Scientist: The target is dromaiocalcin-1: LRPALQGVRASPCPKGWLDFRGNCYGYFRHELPWRKAQAWCRALRDGCHLASIHSAEEHRAIARFVSQCQRGEEEENVWIGLRQLVKLWAWSDGSKMRYSAWDDDEFTKGNYCAALEDSSGFLSWEDDSCGERNAFICKYAA

The starting minibinder is: MTIEEKADELIELLRGIVEEKPHLTEEEQIAELEPSYEALSEHAKKNGYSEKALMDAAADVISAFIKIVDAANR

In silico complex, binder last:
Amino acid sequence: LRPALQGVRASPCPKGWLDFRGNCYGYFRHELPWRKAQAWCRALRDGCHLASIHSAEEHRAIARFVSQCQRGEEEENVWIGLRQLVKLWAWSDGSKMRYSAWDDDEFTKGNYCAALEDSSGFLSWEDDSCGERNAFICKYAA
Amino acid sequence: MTIEEKADELIELLRGIVEEKPHLTEEEQIAELEPSYEALSEHAKKNGYSEKALMDAAADVISAFIKIVDAANR
């Protein structure tokens, strides 16, 4: 265990962050509009963005992590790195969208942003005005 | 020209735009993407591509553009 910890298992993620399959995820209670939350993540370090989500496994890990971070407080929605550009949803880190978990199938016109929905235990996504103030989760590749 | 090749052409045009102005605001990013979406839509209609094919190509252009802008802002 010590050699593995020395070579591989020493977590590259900051204390209190989720380490999941080569990525680090940080939860922030600072209630910010989407754009400011994205800027916050970008300022933390190179390659950091509001979190993209690409699988059910990643989603569940994030949902569990966020639930644990909000323990003892009233739950609130959590920004992720998905926003509408020219009628299309796109991850702010530029990764391709292959996984989705929308609460419903209907979208209204406009430039909306996506948040993890607190009433779903963060297991579904809700579109929200990008000016709404929410907590947020940042992600970067370790 | 396939819709994928059209998307690649548009990505290269957008790369040139970012090289000239690397710190686009969010509003400017939307403004630069709108003509590319319109060009893809016109190409898809002219050549009989499905709406799904159009949306997939548009997603590729947008995703690539975001990466280009992000790299330029480092």

Colleague: Every structure and outcome here is a computational prediction, and none comes from an assay.

Scientist: What does I17V+A31S+A58F do to the binder?

Colleague: It ranks worse. The swaps touch all three helices, adding an aromatic ring in the third, but neither the start nor the mutant docks convincingly, so contacts can't explain the drop.

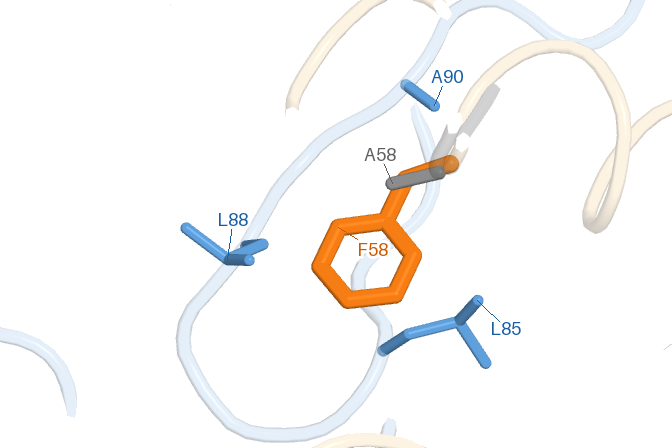
A58F near target L85, L88 and A90, with the old binder overlaid on the new pose, the old side chain gray, the new orange and target residues blue. In every panel, a dashed line is a polar contact in that particular model; the text goes by what most predictions agree on, which may be fewer bonds.

Scientist: And A58Y+I66V, both in helix 3?

Colleague: This also ranks worse than the start. Position 58 gains a ring and 66 loses a carbon, yet the binder still has no reliable placement.

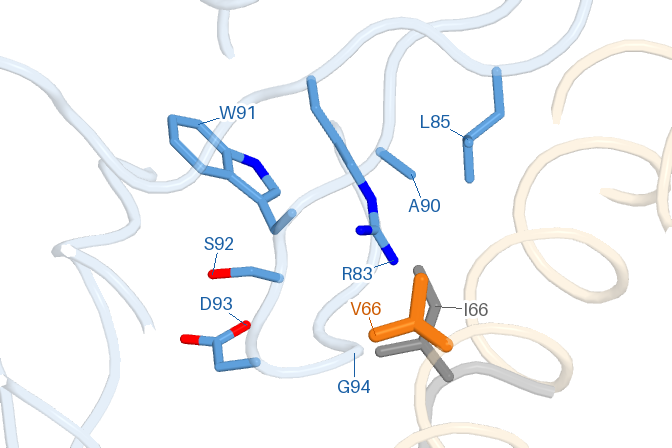
I66V beside target L85, S92 and G94.

Scientist: How about L33I+N73Y?

Colleague: The ranking is about level, so the start remains the parent sequence. Shifting a side-chain branch in helix 2 and adding tyrosine late in helix 3 leave the docking unresolved.

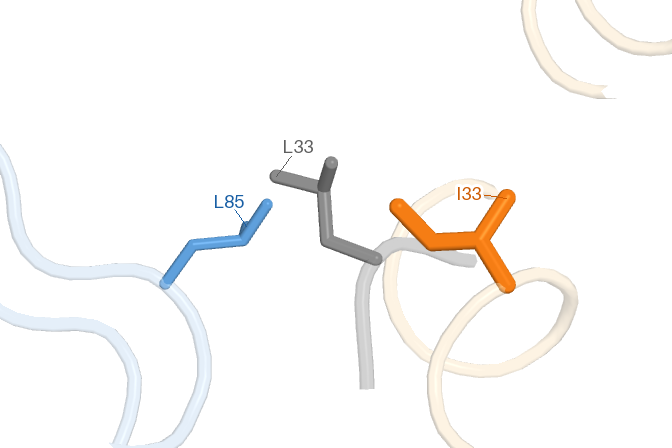
L33I near target L85, with the old binder overlaid on the new pose.

Scientist: What comes of E38D+M55K+I66V?

Colleague: It ranks better and becomes the parent sequence. A defined pose appears, with binder V66 against target loop residues S92 and G94, while binder D38 and K55 make no lasting contact. Compact valine may suit a close approach to that backbone, but I66V also appears in the poorer mutant with A58Y, so no single swap earns the credit.

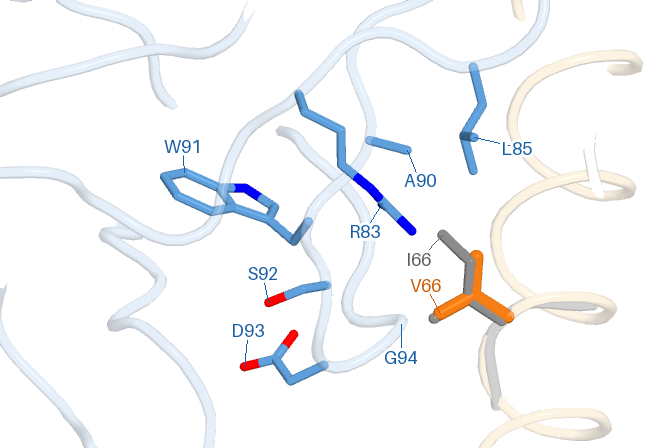
I66V facing target R83, L85 and A90 through G94.

Scientist: From there, what does A58L+V66I give?

Colleague: A mutant that ranks worse. In the parent sequence, A58 grazes target L88 and V66 rests against target S92 and G94. With both enlarged, the pose becomes uncertain, perhaps through crowding along helix 3.

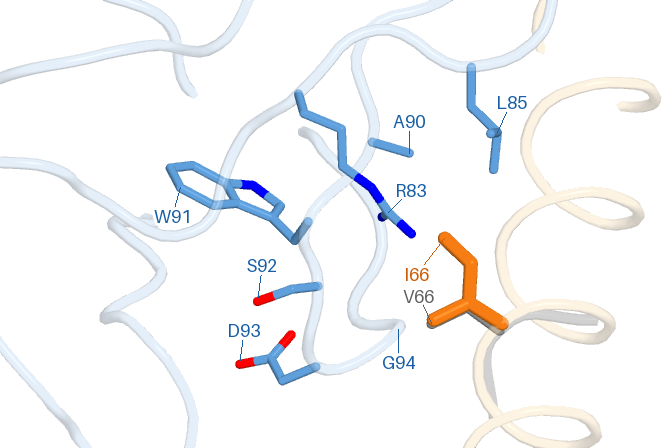
V66I beside target L85, S92 and G94.

Scientist: What about L33T+R74T?

Colleague: That pair ranks worse. Binder L33 in helix 2 lies against target L85 and V86, and terminal R74 forms a salt bridge with target D46, though near the like charge of target R42. The threonines remove hydrophobic bulk and charge, and either loss might explain why the docking turns unreliable.

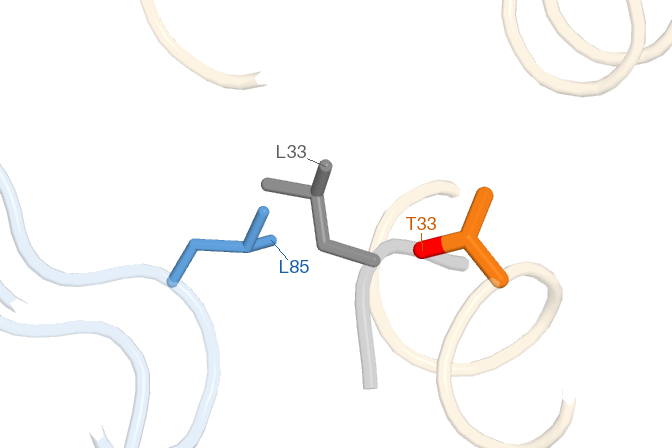
L33T near target L85, with the old binder superimposed on the new pose.

Scientist: And S63L+R74Y?

Colleague: It too ranks worse. Binder S63 in helix 3 hydrogen-bonds to the backbone of target G94, which leucine's side chain cannot do, and tyrosine cannot keep the salt bridge to target D46. No trustworthy pose remains.

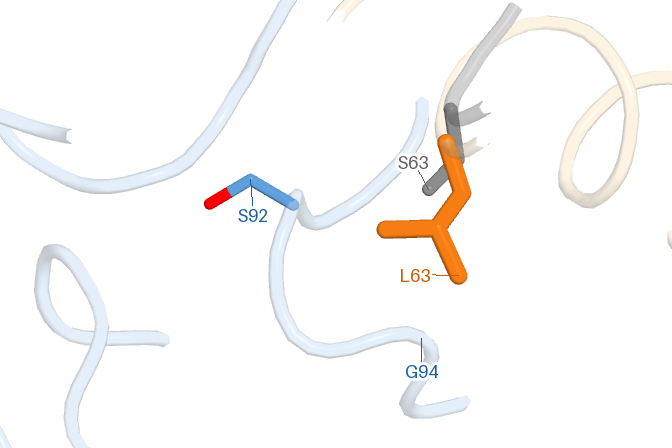
S63L near target S92 and G94, with the old binder overlaid on the new pose.

Scientist: How does E26Q+E34F+S63D rank?

Colleague: Worse, and its placement is unclear. Glutamine removes the charge that pairs binder E26 with target R35 and R83. Phenylalanine puts a ring where binder E34 meets target V86, and aspartate replaces the hydroxyl bonded to target G94. Any of these could contribute.

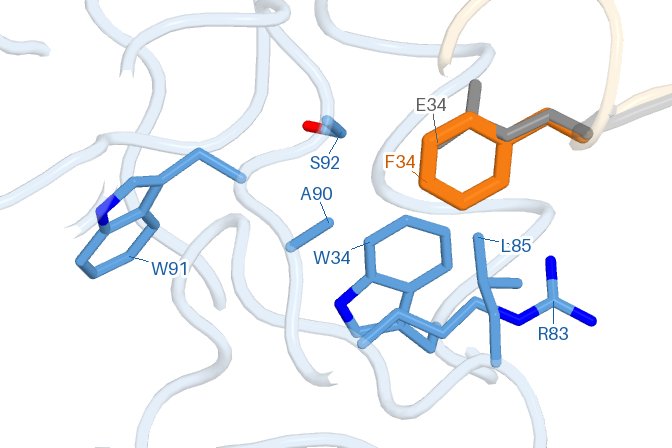
E34F near target W34, R83 and L85, with the old binder superimposed on the new pose.

Scientist: What happens with P35K+A58Y?

Colleague: It ranks far better and is the new parent sequence. Where alanine only brushes target L88, binder Y58 lies against target V86, K87 and L88 and hydrogen-bonds to the V86 backbone. Binder K35, like the proline, has no steady contact, though it may favor a more regular helix 2. Binder E26 and Y37 lose packing against target R35 and V86, respectively. Tyrosine's ring and hydroxyl seem well matched here, but the earlier A58Y+I66V result suggests that the surrounding sequence matters.

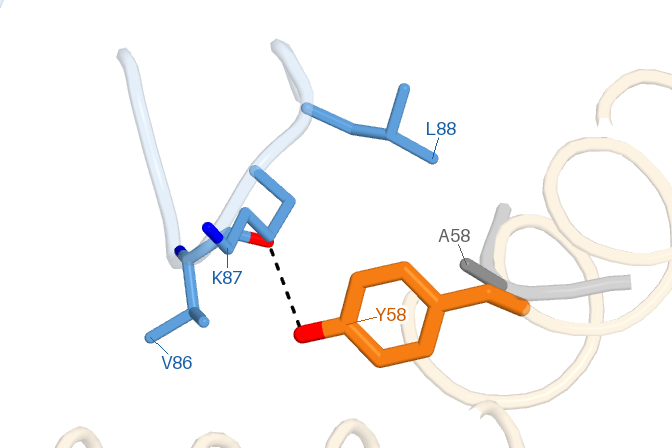
A58Y beside target V86, K87 and L88.

Scientist: And E27D+Q29H?

Colleague: There is little change in rank, so the parent sequence stays. Neither helix 2 position holds a target contact before or after. Elsewhere, added packing against target L85 and V86 may offset lost contacts with target K87 and H49.

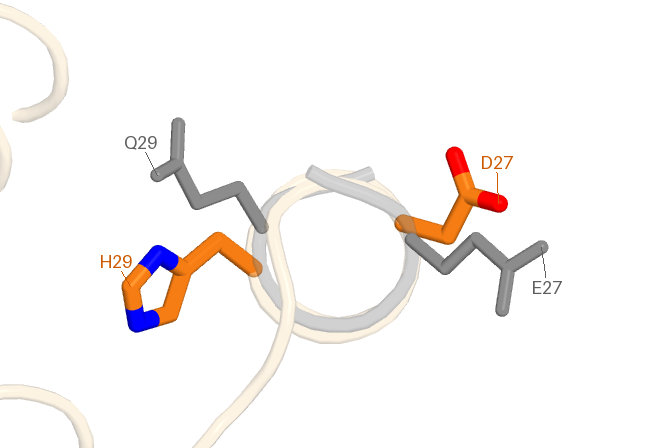
E27D+Q29H, with no target residue near enough to draw.

Scientist: What does A59W+R74N do?

Colleague: This mutant ranks better, and both swaps carry forward. In helix 3, alanine hardly reaches target L88, whereas tryptophan's broad ring covers target L88 and M97. Neutral N74 rests against target R42, plausibly relieving repulsion between two arginines. Binder I30, Y37 and F65 also gain packing at target L85 or V86, while binder Y58 leaves target K87 and binder D70 leaves target H49. Either swap could drive the gain.

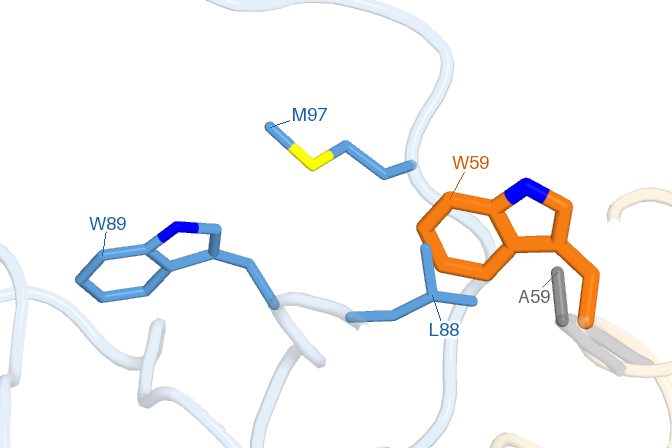
A59W beside target L88, W89 and M97.

Scientist: How does D60E+D70W fare?

Colleague: It ranks far worse. Binder E60 keeps aspartate's salt bridge to target K96, so suspicion falls on position 70, late in helix 3. Tryptophan there gives up the salt bridge to target R42 and instead meets target W34, R83, L85 and S92. Binder I30, E34 and K55 lose their packing, suggesting that the bulky ring shifts the interface.

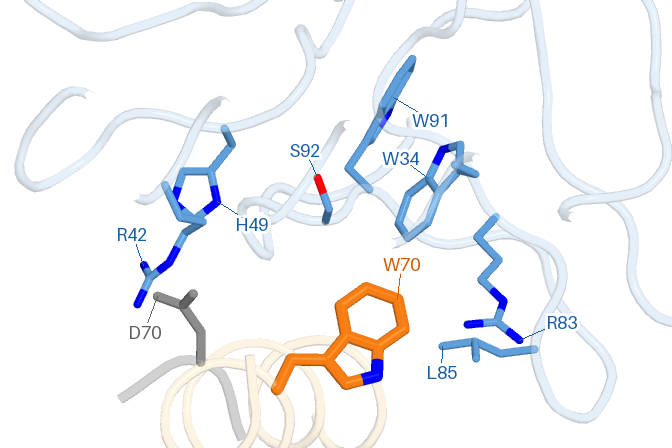
D70W among target W34, R42, R83, L85 and S92.

Scientist: And S63M+D70Q?

Colleague: Again the mutant ranks far worse, with no dependable docking. Methionine lacks the hydroxyl that bonds to target G94, and glutamine lacks the charge that pairs with target R42. Helix 3 probably relies on one or both of these polar anchors.

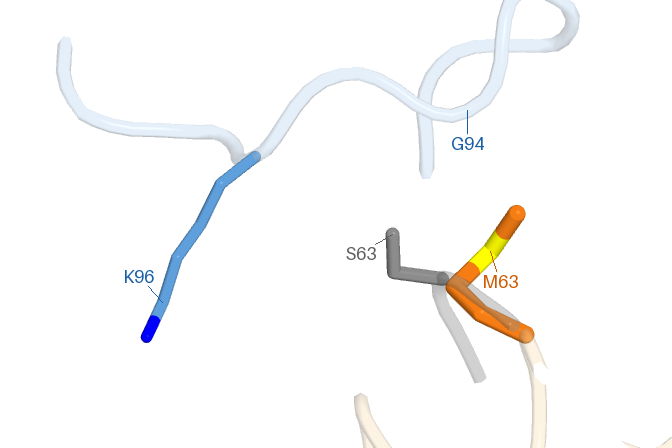
S63M near target G94 and K96.

Scientist: What if Y58A+W59A+N74R restores those starting residues?

Colleague: The result ranks far worse. Both alanines merely skim target L88, losing the rings' packing and the hydrogen bond to target V86. Binder R74 bridges to target D46 but again sits near positive R42. Binder L33, Y37 and K55 also shed contacts, so the effect seems to spread beyond the swapped positions.

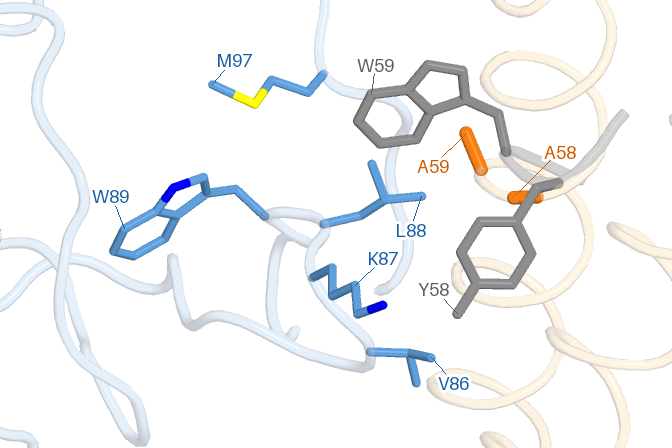
Y58A+W59A beside target V86, K87, L88 and M97.

Scientist: Where does E9Q+V66I land?

Colleague: It ranks worse. Position 9 in helix 1 has no stable target contact either way. Binder I66 still meets target S92 and G94 and adds L85, but binder I30, Y37 and K55 lose contacts even as Y58 and W59 gain some. The extra carbon may nudge the helices out of their fit, consistent with the earlier mutant containing V66I.

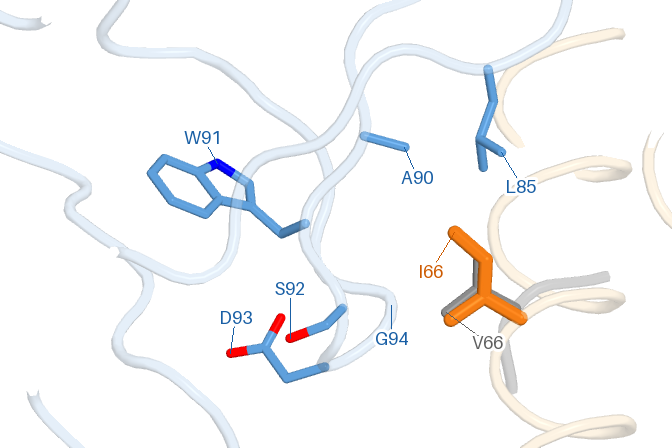
V66I near target L85, A90, S92 and G94.

Scientist: What about E26D+Y58L?

Colleague: That ranks far worse, and the pose is no longer credible. Aspartate keeps the charge but has less reach toward target R35 and R83. Leucine stays hydrophobic but lacks tyrosine's flat ring and the hydroxyl for bonding to target V86. Keeping the general chemical class at both positions appears insufficient.

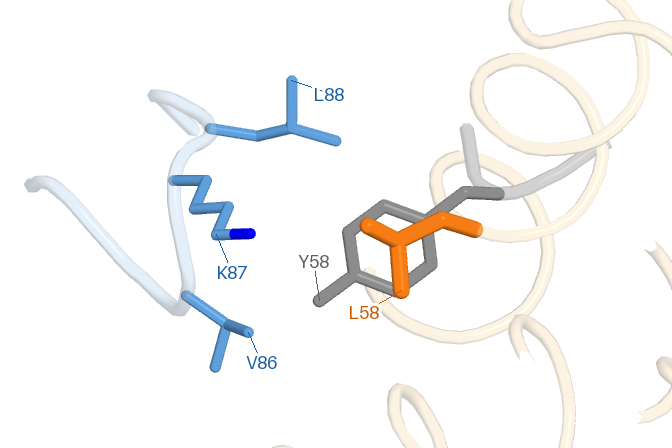
Y58L beside target V86, K87 and L88.

Scientist: And I30E+E34K+W59A?

Colleague: It ranks about the same, leaving the parent sequence in place. Binder I30 and E34 lie against target L85 and V86, respectively, while their replacements only graze V86. Binder A59 just brushes target L88, and binder Y37 and I62 lose packing too. Binder Y58 regains target K87 and binder D70 hydrogen-bonds to target H49, but the contacts don't fully explain the tie. Tryptophan seems dispensable in this combination.

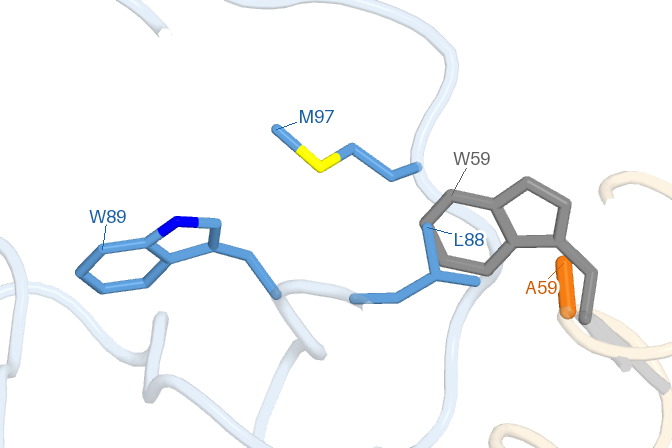
W59A near target L88, W89 and M97.

Scientist: Which design is best overall?

Colleague: The one carrying P35K+E38D+M55K+A58Y+A59W+I66V+R74N. It ranks far better than the start, with moderate confidence in its predicted interface: MTIEEKADELIELLRGIVEEKPHLTEEEQIAELEKSYDALSEHAKKNGYSEKALKDAYWDVISAFVKIVDAANN

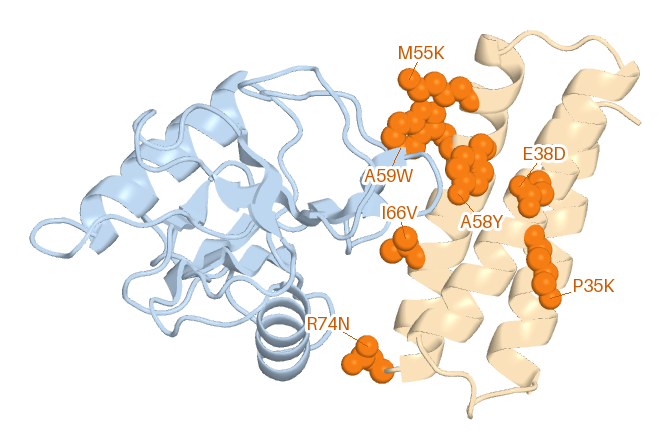
The final complex, with the target pale blue, the binder pale orange and side chains that differ from the start as orange spheres.

Scientist: What does this target want from a binder?

Colleague: The predictions favor helices 2 and 3 covering the hydrophobic patch at target L85, V86 and L88, with polar anchors around it. Because the swaps come in groups, each position's role is an inference. On the binder, that means tyrosine at 58 for packing and a backbone hydrogen bond, leucine at 33, and compact valine at 66 against target S92 and G94. Binder Y37, I62 and F65 add packing but are never varied, while 30, 34 and 59 tolerate at least one joint change.

Around that core, the predictions favor binder S63 for target G94, binder E26 for target R35 and R83, and binder D70, perhaps with a neutral residue at 74, for target R42. An acid at 60 pairs with target K96. They disfavor bulk at 63 or 70, isoleucine at 66, losing the tyrosine at 58, and stripping the acids that face the target's arginines.